Scientist: The target is a PAAR motif-containing protein from Burkholderiaceae.

Target sequence: MPEKQSNKTAYLFVIQDLRTERGGRVSRVTTKAEYQGMALASVGDTVTYDDGSEATIIDGAGFAASWDGKPYALVGSRLSNGDTITETLQDGCGITVRSGKPVPGLFGPAYVSFSSGSAC

Starting minibinder sequence: MSLLILKKLEKAINKFEKFIKKVKNKLTKGIRQVYEGMIQMLKDGHEMSANAIKFQLELLMGTGLSKKEKKEAQKILDAFMEVKKEEAEQ

A model of the two together, with the target as the first chain:
Amino acid sequence: MPEKQSNKTAYLFVIQDLRTERGGRVSRVTTKAEYQGMALASVGDTVTYDDGSEATIIDGAGFAASWDGKPYALVGSRLSNGDTITETLQDGCGITVRSGKPVPGLFGPAYVSFSSGSAC
Amino acid sequence: MSLLILKKLEKAINKFEKFIKKVKNKLTKGIRQVYEGMIQMLKDGHEMSANAIKFQLELLMGTGLSKKEKKEAQKILDAFMEVKKEEAEQ
């Protein structure tokens, strides 16, 4: 089968009412970026579960999109406990990645630009 | 995406890249690298939604740019929004 139809993959930014595979919910967002009155989640934000446990969002949009040096979280972003973000309650804000070219830092654990801010 | 729209997109990306180079000394290294990565993603043919581009350019205009530089950034944002509007109308 032809692999493409050269398809593109859309990754939506997630708002604070995101859903995860294991039933987690964002308890606190740290960005001031809003879409339709709801804040966008970023790497480092906390996800809370019904049993009171927590995880953090550990990857996202990389250099493609960030707020204050923290990449926006995406549908597909991983959490520190192995969970993943599976949906967001918006469909108008995100990135679309074409096959064949990497996006720097997309779903990556870290990039050097964050650590350079501690050199002062 | 039509050839005309692609040419408009390329122009907007090139203006944005030149603008970032012009104001780079007003940006921290980490912030500059974010916009350089955004530009490279767009040059590689990846897309950002209109709202995502708007957020990033409005954040840029909230740095310590002069009034003239904010106006230039706004023109770049307007160029991207025109491309996005034309894409949606295809």

Colleague: Every structure and outcome here is a computed prediction, with nothing measured at the bench.

Scientist: The first step is His46→Phe. This binder loop histidine rests against target Val97, Arg98, Lys101 and Val103, and hydrogen-bonds to the backbone of Arg98 and Lys101. What happens?

Colleague: The modelled interaction gets far weaker, and the binder cannot be placed reliably. Phenylalanine keeps a ring but lacks histidine's nitrogens, so those hydrogen bonds may matter.

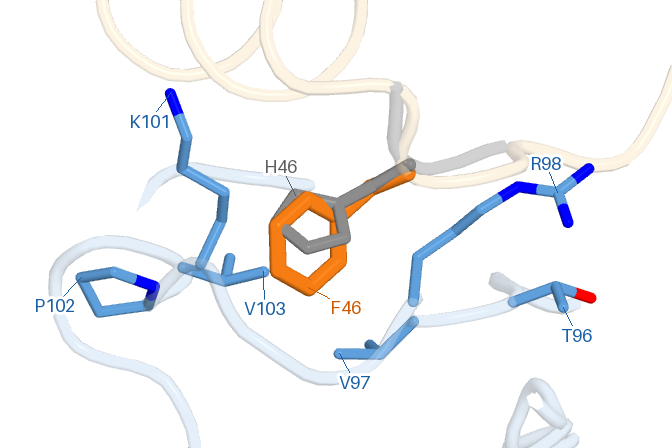
His46→Phe overlaid on the parent's pose near target Val97, Arg98 and Lys101, with the old side chain gray, the new orange and target residues blue. Here and below, any dashes link polar atoms that lie close in one sampled model; some don't hold up in repeat predictions, and the text doesn't count them.

Scientist: What about a polar side chain at that site, His46→Glu?

Colleague: It is strongly disfavored by the calculation, again with no trustworthy binding geometry. Charged glutamate cannot donate hydrogen bonds and has no ring, so it probably replaces neither of histidine's roles.

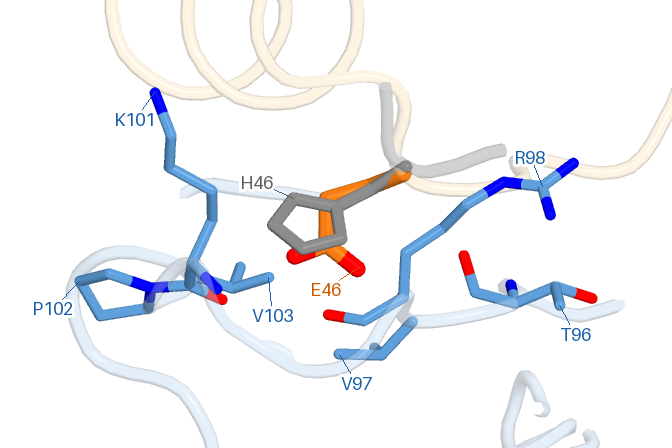
His46→Glu overlaid on the parent's pose near target Arg98, Lys101 and Val103.

Scientist: In the same binder loop, Met48 only grazes target Ala64, Ala65, Gly94 and Ile95. How does Met48→Gln fare?

Colleague: The modelled interaction becomes much weaker, so the starting design remains the parent. The variant's placement is uncertain, and methionine's faint contacts don't explain so large a loss.

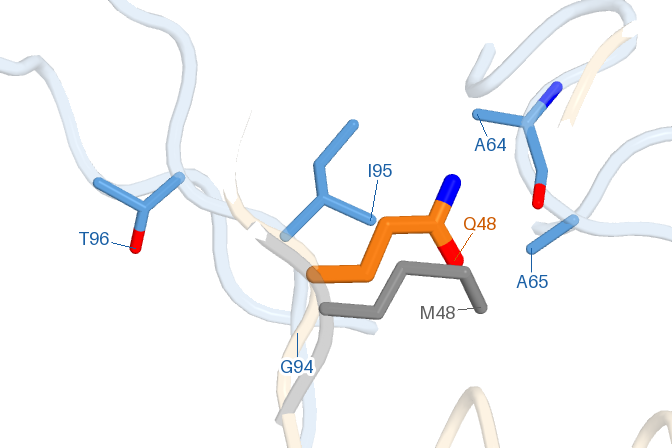
Met48→Gln overlaid on the parent's pose near target Ala64, Ala65 and Ile95.

Scientist: Val34, in binder helix 2, lightly brushes target Phe63 and Ser66. What does Val34→Ser do?

Colleague: The calculation strongly favors it, and it becomes the parent. Serine hydrogen-bonds to the backbone of target Ser66, Trp67 and Asp68, and to the Ser66 side chain. Binder Thr28 and Ile31 also engage that loop, although some contacts elsewhere disappear. A small hydroxyl group probably satisfies polar loop atoms that valine cannot.

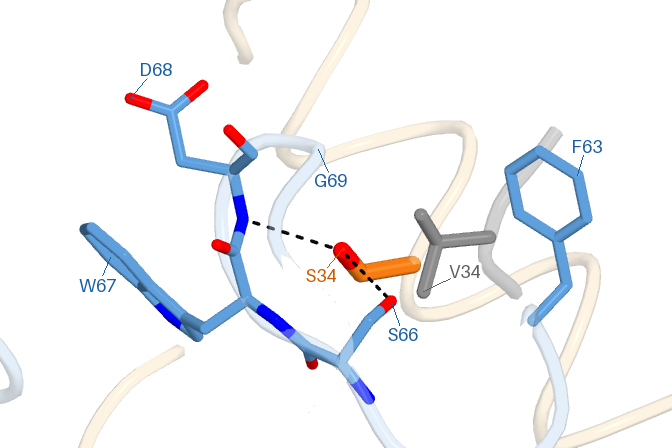
Val34→Ser beside target Ser66, Trp67 and Asp68.

Scientist: Leu59, in binder helix 3, lies against target Lys32 and Trp67. And Leu59→Val?

Colleague: The modelled interaction gets weaker, so leucine stays. Valine keeps target Trp67 but loses Lys32, and binder Asp44 loses its salt bridge to target Lys101. The shorter side chain may lack the necessary reach.

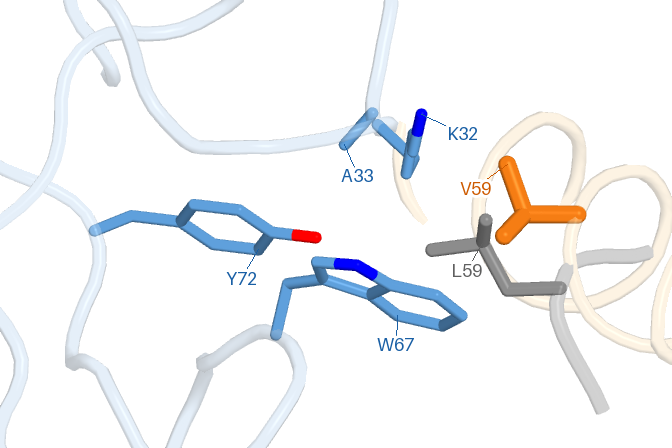
Leu59→Val beside target Lys32 and Trp67.

Scientist: Binder loop residue Glu47 pairs its backbone with target Thr96 and forms a salt bridge with Arg98. What comes of Glu47→Asp?

Colleague: The prediction hardly moves, and the parent is retained. Aspartate keeps the backbone hydrogen bond but loses the salt bridge, suggesting that this charge pair contributes little.

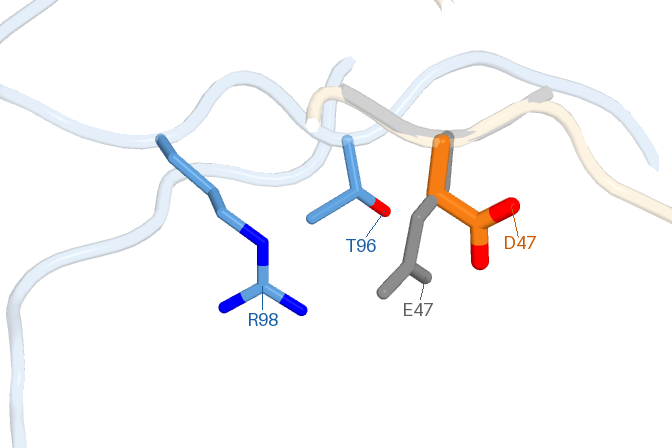
Glu47→Asp beside target Thr96 and Arg98.

Scientist: In this parent, binder Met48 leans on target Ala65 and Ile95. How about Met48→Arg?

Colleague: The modelled interaction is about the same, so methionine stays. Arginine trades that packing for a hydrogen bond to the target Ala64 backbone. The exchange may be even, or this parent may be more forgiving than the one that received glutamine.

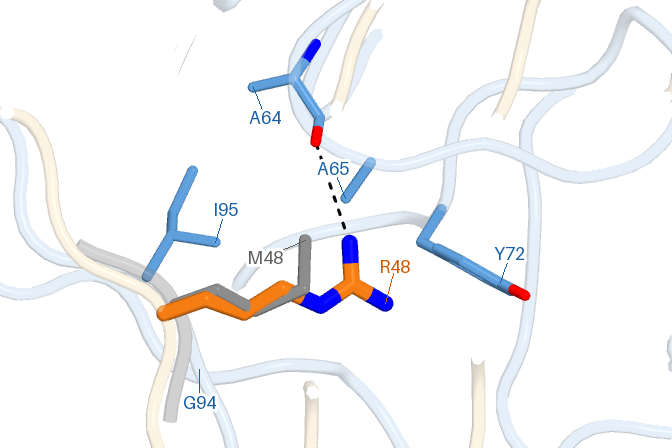
Met48→Arg beside target Ala64, Ala65 and Ile95.

Scientist: Met41, in binder helix 2, touches target Ala64 and Ile95. What follows from Met41→Phe?

Colleague: The modelled interaction gets stronger, giving a new parent. Phenylalanine keeps those contacts and reaches target Val97 and Val103, while binder Met38 gains a backbone hydrogen bond with target Phe63. The broad ring likely covers this hydrophobic patch more fully.

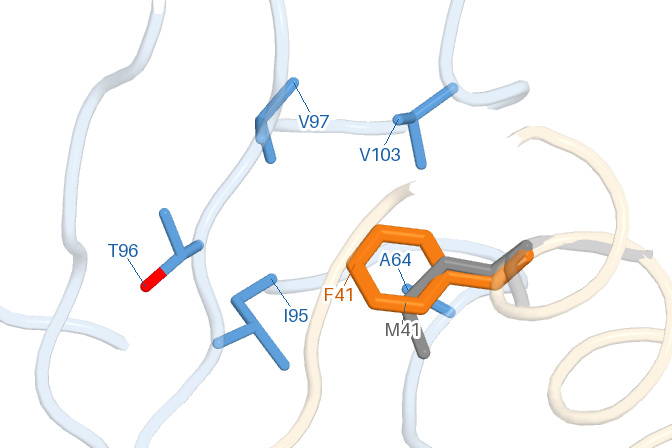
Met41→Phe beside target Ala64, Ile95, Val97 and Val103.

Scientist: The next step is Ser34→Val + Asn51→Tyr + Phe55→Trp. Binder Ser34 bonds to target Ser66 and Asp68. In binder helix 3, Asn51 touches target Tyr35 and Cys93, while Phe55 meets target Phe13, Ala33, Leu40, Tyr72 and Cys93.

Colleague: The calculation strongly disfavors this set, and it is dropped. Tyrosine adds contact with target Glu34, and tryptophan shifts to Lys32 and Ala33. Valine gives up serine's hydrogen bonds, and binder Thr28 and Ile31 lose theirs to target Asp68. Given the earlier single substitution at 34, losing serine probably contributes, though the other changes may too.

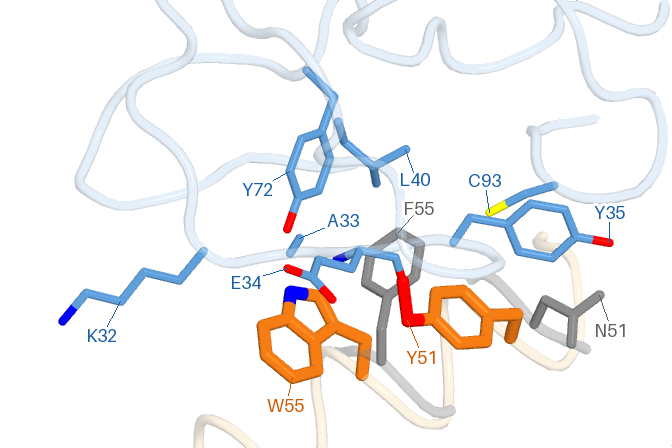
Asn51→Tyr + Phe55→Trp beside target Lys32, Ala33, Glu34 and Tyr35.

Scientist: What about Phe41→Leu + Ser49→Asp + Phe55→Val? Both binder rings pack as described, and loop residue Ser49 touches target Cys93 and hydrogen-bonds to the Gly94 backbone.

Colleague: The prediction is essentially unchanged, and the parent stands. Leucine misses target Val97, aspartate preserves the bonding to Gly94, and valine only skims the surface the ring covered. A large residue at 55 may be unnecessary, though gains and losses could be cancelling.

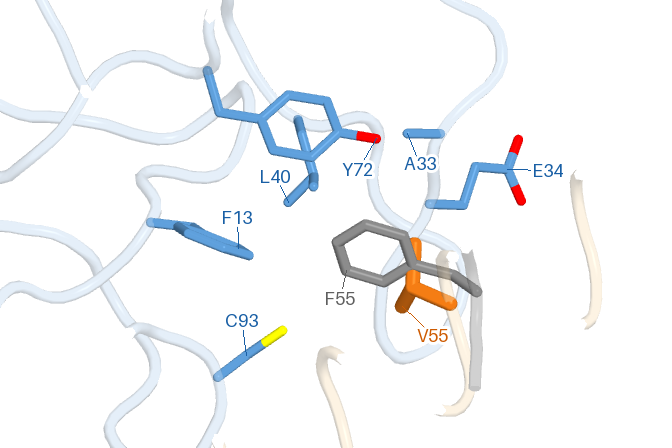
Phe55→Val beside target Phe13, Ala33, Leu40 and Tyr72.

Scientist: And Ile31→Gln + Glu47→Asp + Phe55→Val? Ile31, in binder helix 2, touches target Trp67 and Asp68, with a backbone hydrogen bond to the latter. Binder Glu47 still pairs with target Thr96 and Arg98, and Phe55 covers the patch around target Leu40.

Colleague: This combination is favored by the calculation and becomes the parent. Glutamine keeps target Asp68 but leaves Trp67, aspartate loses the salt bridge, and valine makes only glancing contact. Meanwhile, binder Ser34 and Ser49 gain hydrogen bonds to the backbone of target Gly69 and Gly92, respectively. The binder may settle better against these loops, but no single substitution can take the credit.

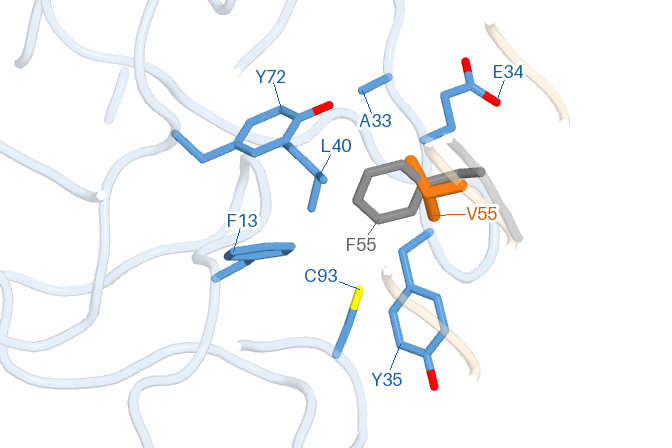
Phe55→Val beside target Ala33, Tyr35, Leu40 and Cys93.

Scientist: Gln33, in binder helix 2, scarcely reaches target Gly69 and Ser113. What does Gln33→Phe bring?

Colleague: No appreciable change in the modelled interaction, so it isn't kept. The ring lies against target Phe63, Gly69 and Phe114, and binder Asp44 regains its salt bridge with target Lys101. These added contacts apparently count for little.

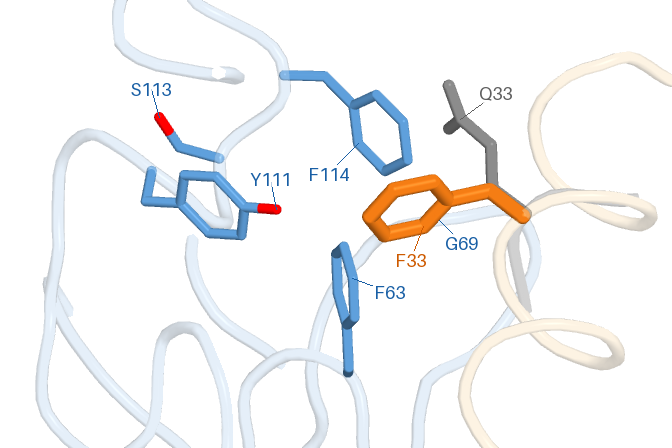
Gln33→Phe beside target Phe63, Gly69 and Phe114.

Scientist: Then take Gln33→Tyr + Met48→Leu + Ala52→Ser. Binder Gln33 has those same faint contacts, Met48 touches target Ile95, and Ala52, in helix 3, touches target Phe13.

Colleague: The calculation puts it level with the parent, which stays. Tyrosine meets target Tyr111, leucine makes only light contact, and serine keeps Phe13 while bonding to the Gly94 backbone. The new contacts might offset looser packing at binder position 48.

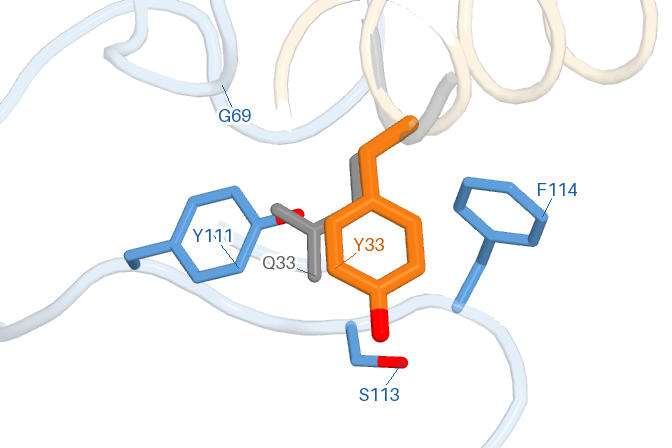
Gln33→Tyr beside target Gly69, Tyr111 and Ser113.

Scientist: How does a charge fare at that lightly engaged position, with Gln33→Arg?

Colleague: The modelled interaction holds steady, and glutamine is retained. Arginine rests on target Phe63, and the salt bridge from binder Asp44 to target Lys101 returns. Position 33 seems to accept quite different chemistries without benefiting from them.

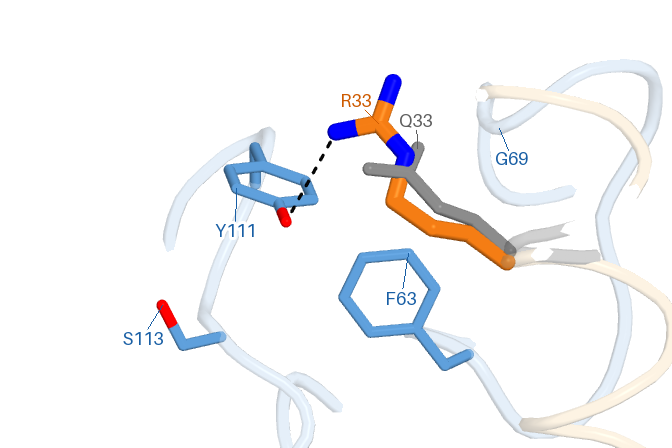
Gln33→Arg beside target Phe63, Gly69 and Ser113.

Scientist: Consider Ser34→Trp + Glu36→His + Gln56→Leu. Binder Ser34 bonds to target Ser66, Asp68 and Gly69, while Glu36, on the same helix, just brushes target Ser115. Gln56, in helix 3, hydrogen-bonds to target Tyr72 and the Ser66 backbone.

Colleague: The modelled interaction gets far weaker, so the parent stays. Tryptophan lies along target Ala65, Ser66 and Trp67, but hydrogen-bonds only to the Ser66 backbone. Histidine finds no lasting contact, and leucine touches target Tyr72 without bonding. Lost hydrogen bonds at binder positions 34 and 56 are a plausible cause, though their shares can't be separated.

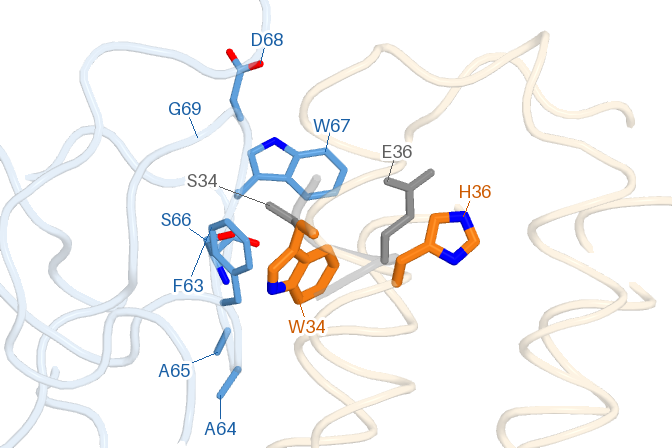
Ser34→Trp + Glu36→His with target Ala65, Ser66, Trp67 and Asp68.

Scientist: What of Thr28→Ile + His46→Leu + Leu59→Asp? Binder loop residue Thr28 hydrogen-bonds to target Asp68, His46 packs and bonds around target Arg98 and Lys101, and Leu59 touches target Ala33 and Trp67.

Colleague: It is heavily disfavored by the calculation and set aside. Isoleucine loses the bond to target Asp68. Leucine still touches Arg98 and Lys101 but cannot bond to their backbone, and aspartate exchanges nonpolar packing for a hydrogen bond to Trp67. The loss fits the earlier sensitivity of binder positions 46 and 59, without isolating either.

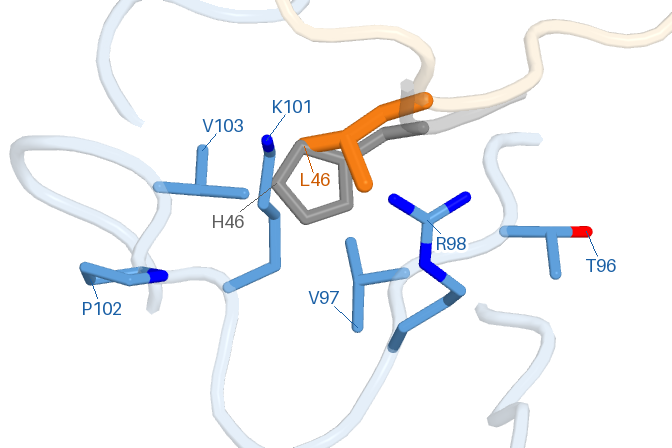
His46→Leu beside target Val97, Arg98, Lys101 and Val103.

Scientist: Which design comes out best overall?

Colleague: The one carrying Ile31→Gln + Val34→Ser + Met41→Phe + Glu47→Asp + Phe55→Val. Its modelled interaction is far stronger than the starting design's, and its interface is predicted with confidence.

Final sequence: MSLLILKKLEKAINKFEKFIKKVKNKLTKGQRQSYEGMIQFLKDGHDMSANAIKVQLELLMGTGLSKKEKKEAQKILDAFMEVKKEEAEQ

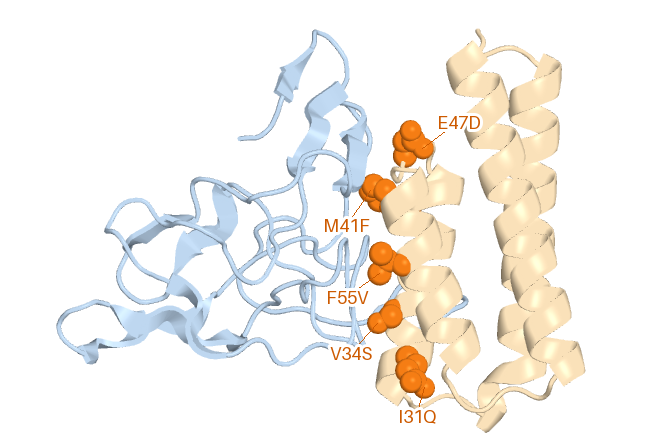
The whole final complex, with the target pale blue, the binder pale orange and side chains that differ from the start as orange spheres.

Scientist: So what does this target want from a binder?

Colleague: The predictions favor hydrogen bonds to the target's backbone, supported by well-placed hydrophobic packing. On the binder, that means a small polar serine at 34 for the target loop from Ser66 to Gly69, and histidine at 46 for target Arg98 and Lys101. They also favor phenylalanine at 41 over target Ile95, Val97 and Val103, and leucine at 59 against target Trp67. Binder Thr28, Ser49, Asn51 and Gln56 supply further hydrogen bonds, though none is varied alone.

The calculations argue against valine at 34, probably against bulk there too, and against replacing His46 or shortening Leu59. Glutamine at 48 is also disfavored, at least in the starting design. Extra contacts at 33, a salt bridge at 47 and a large ring at 55 all appear optional.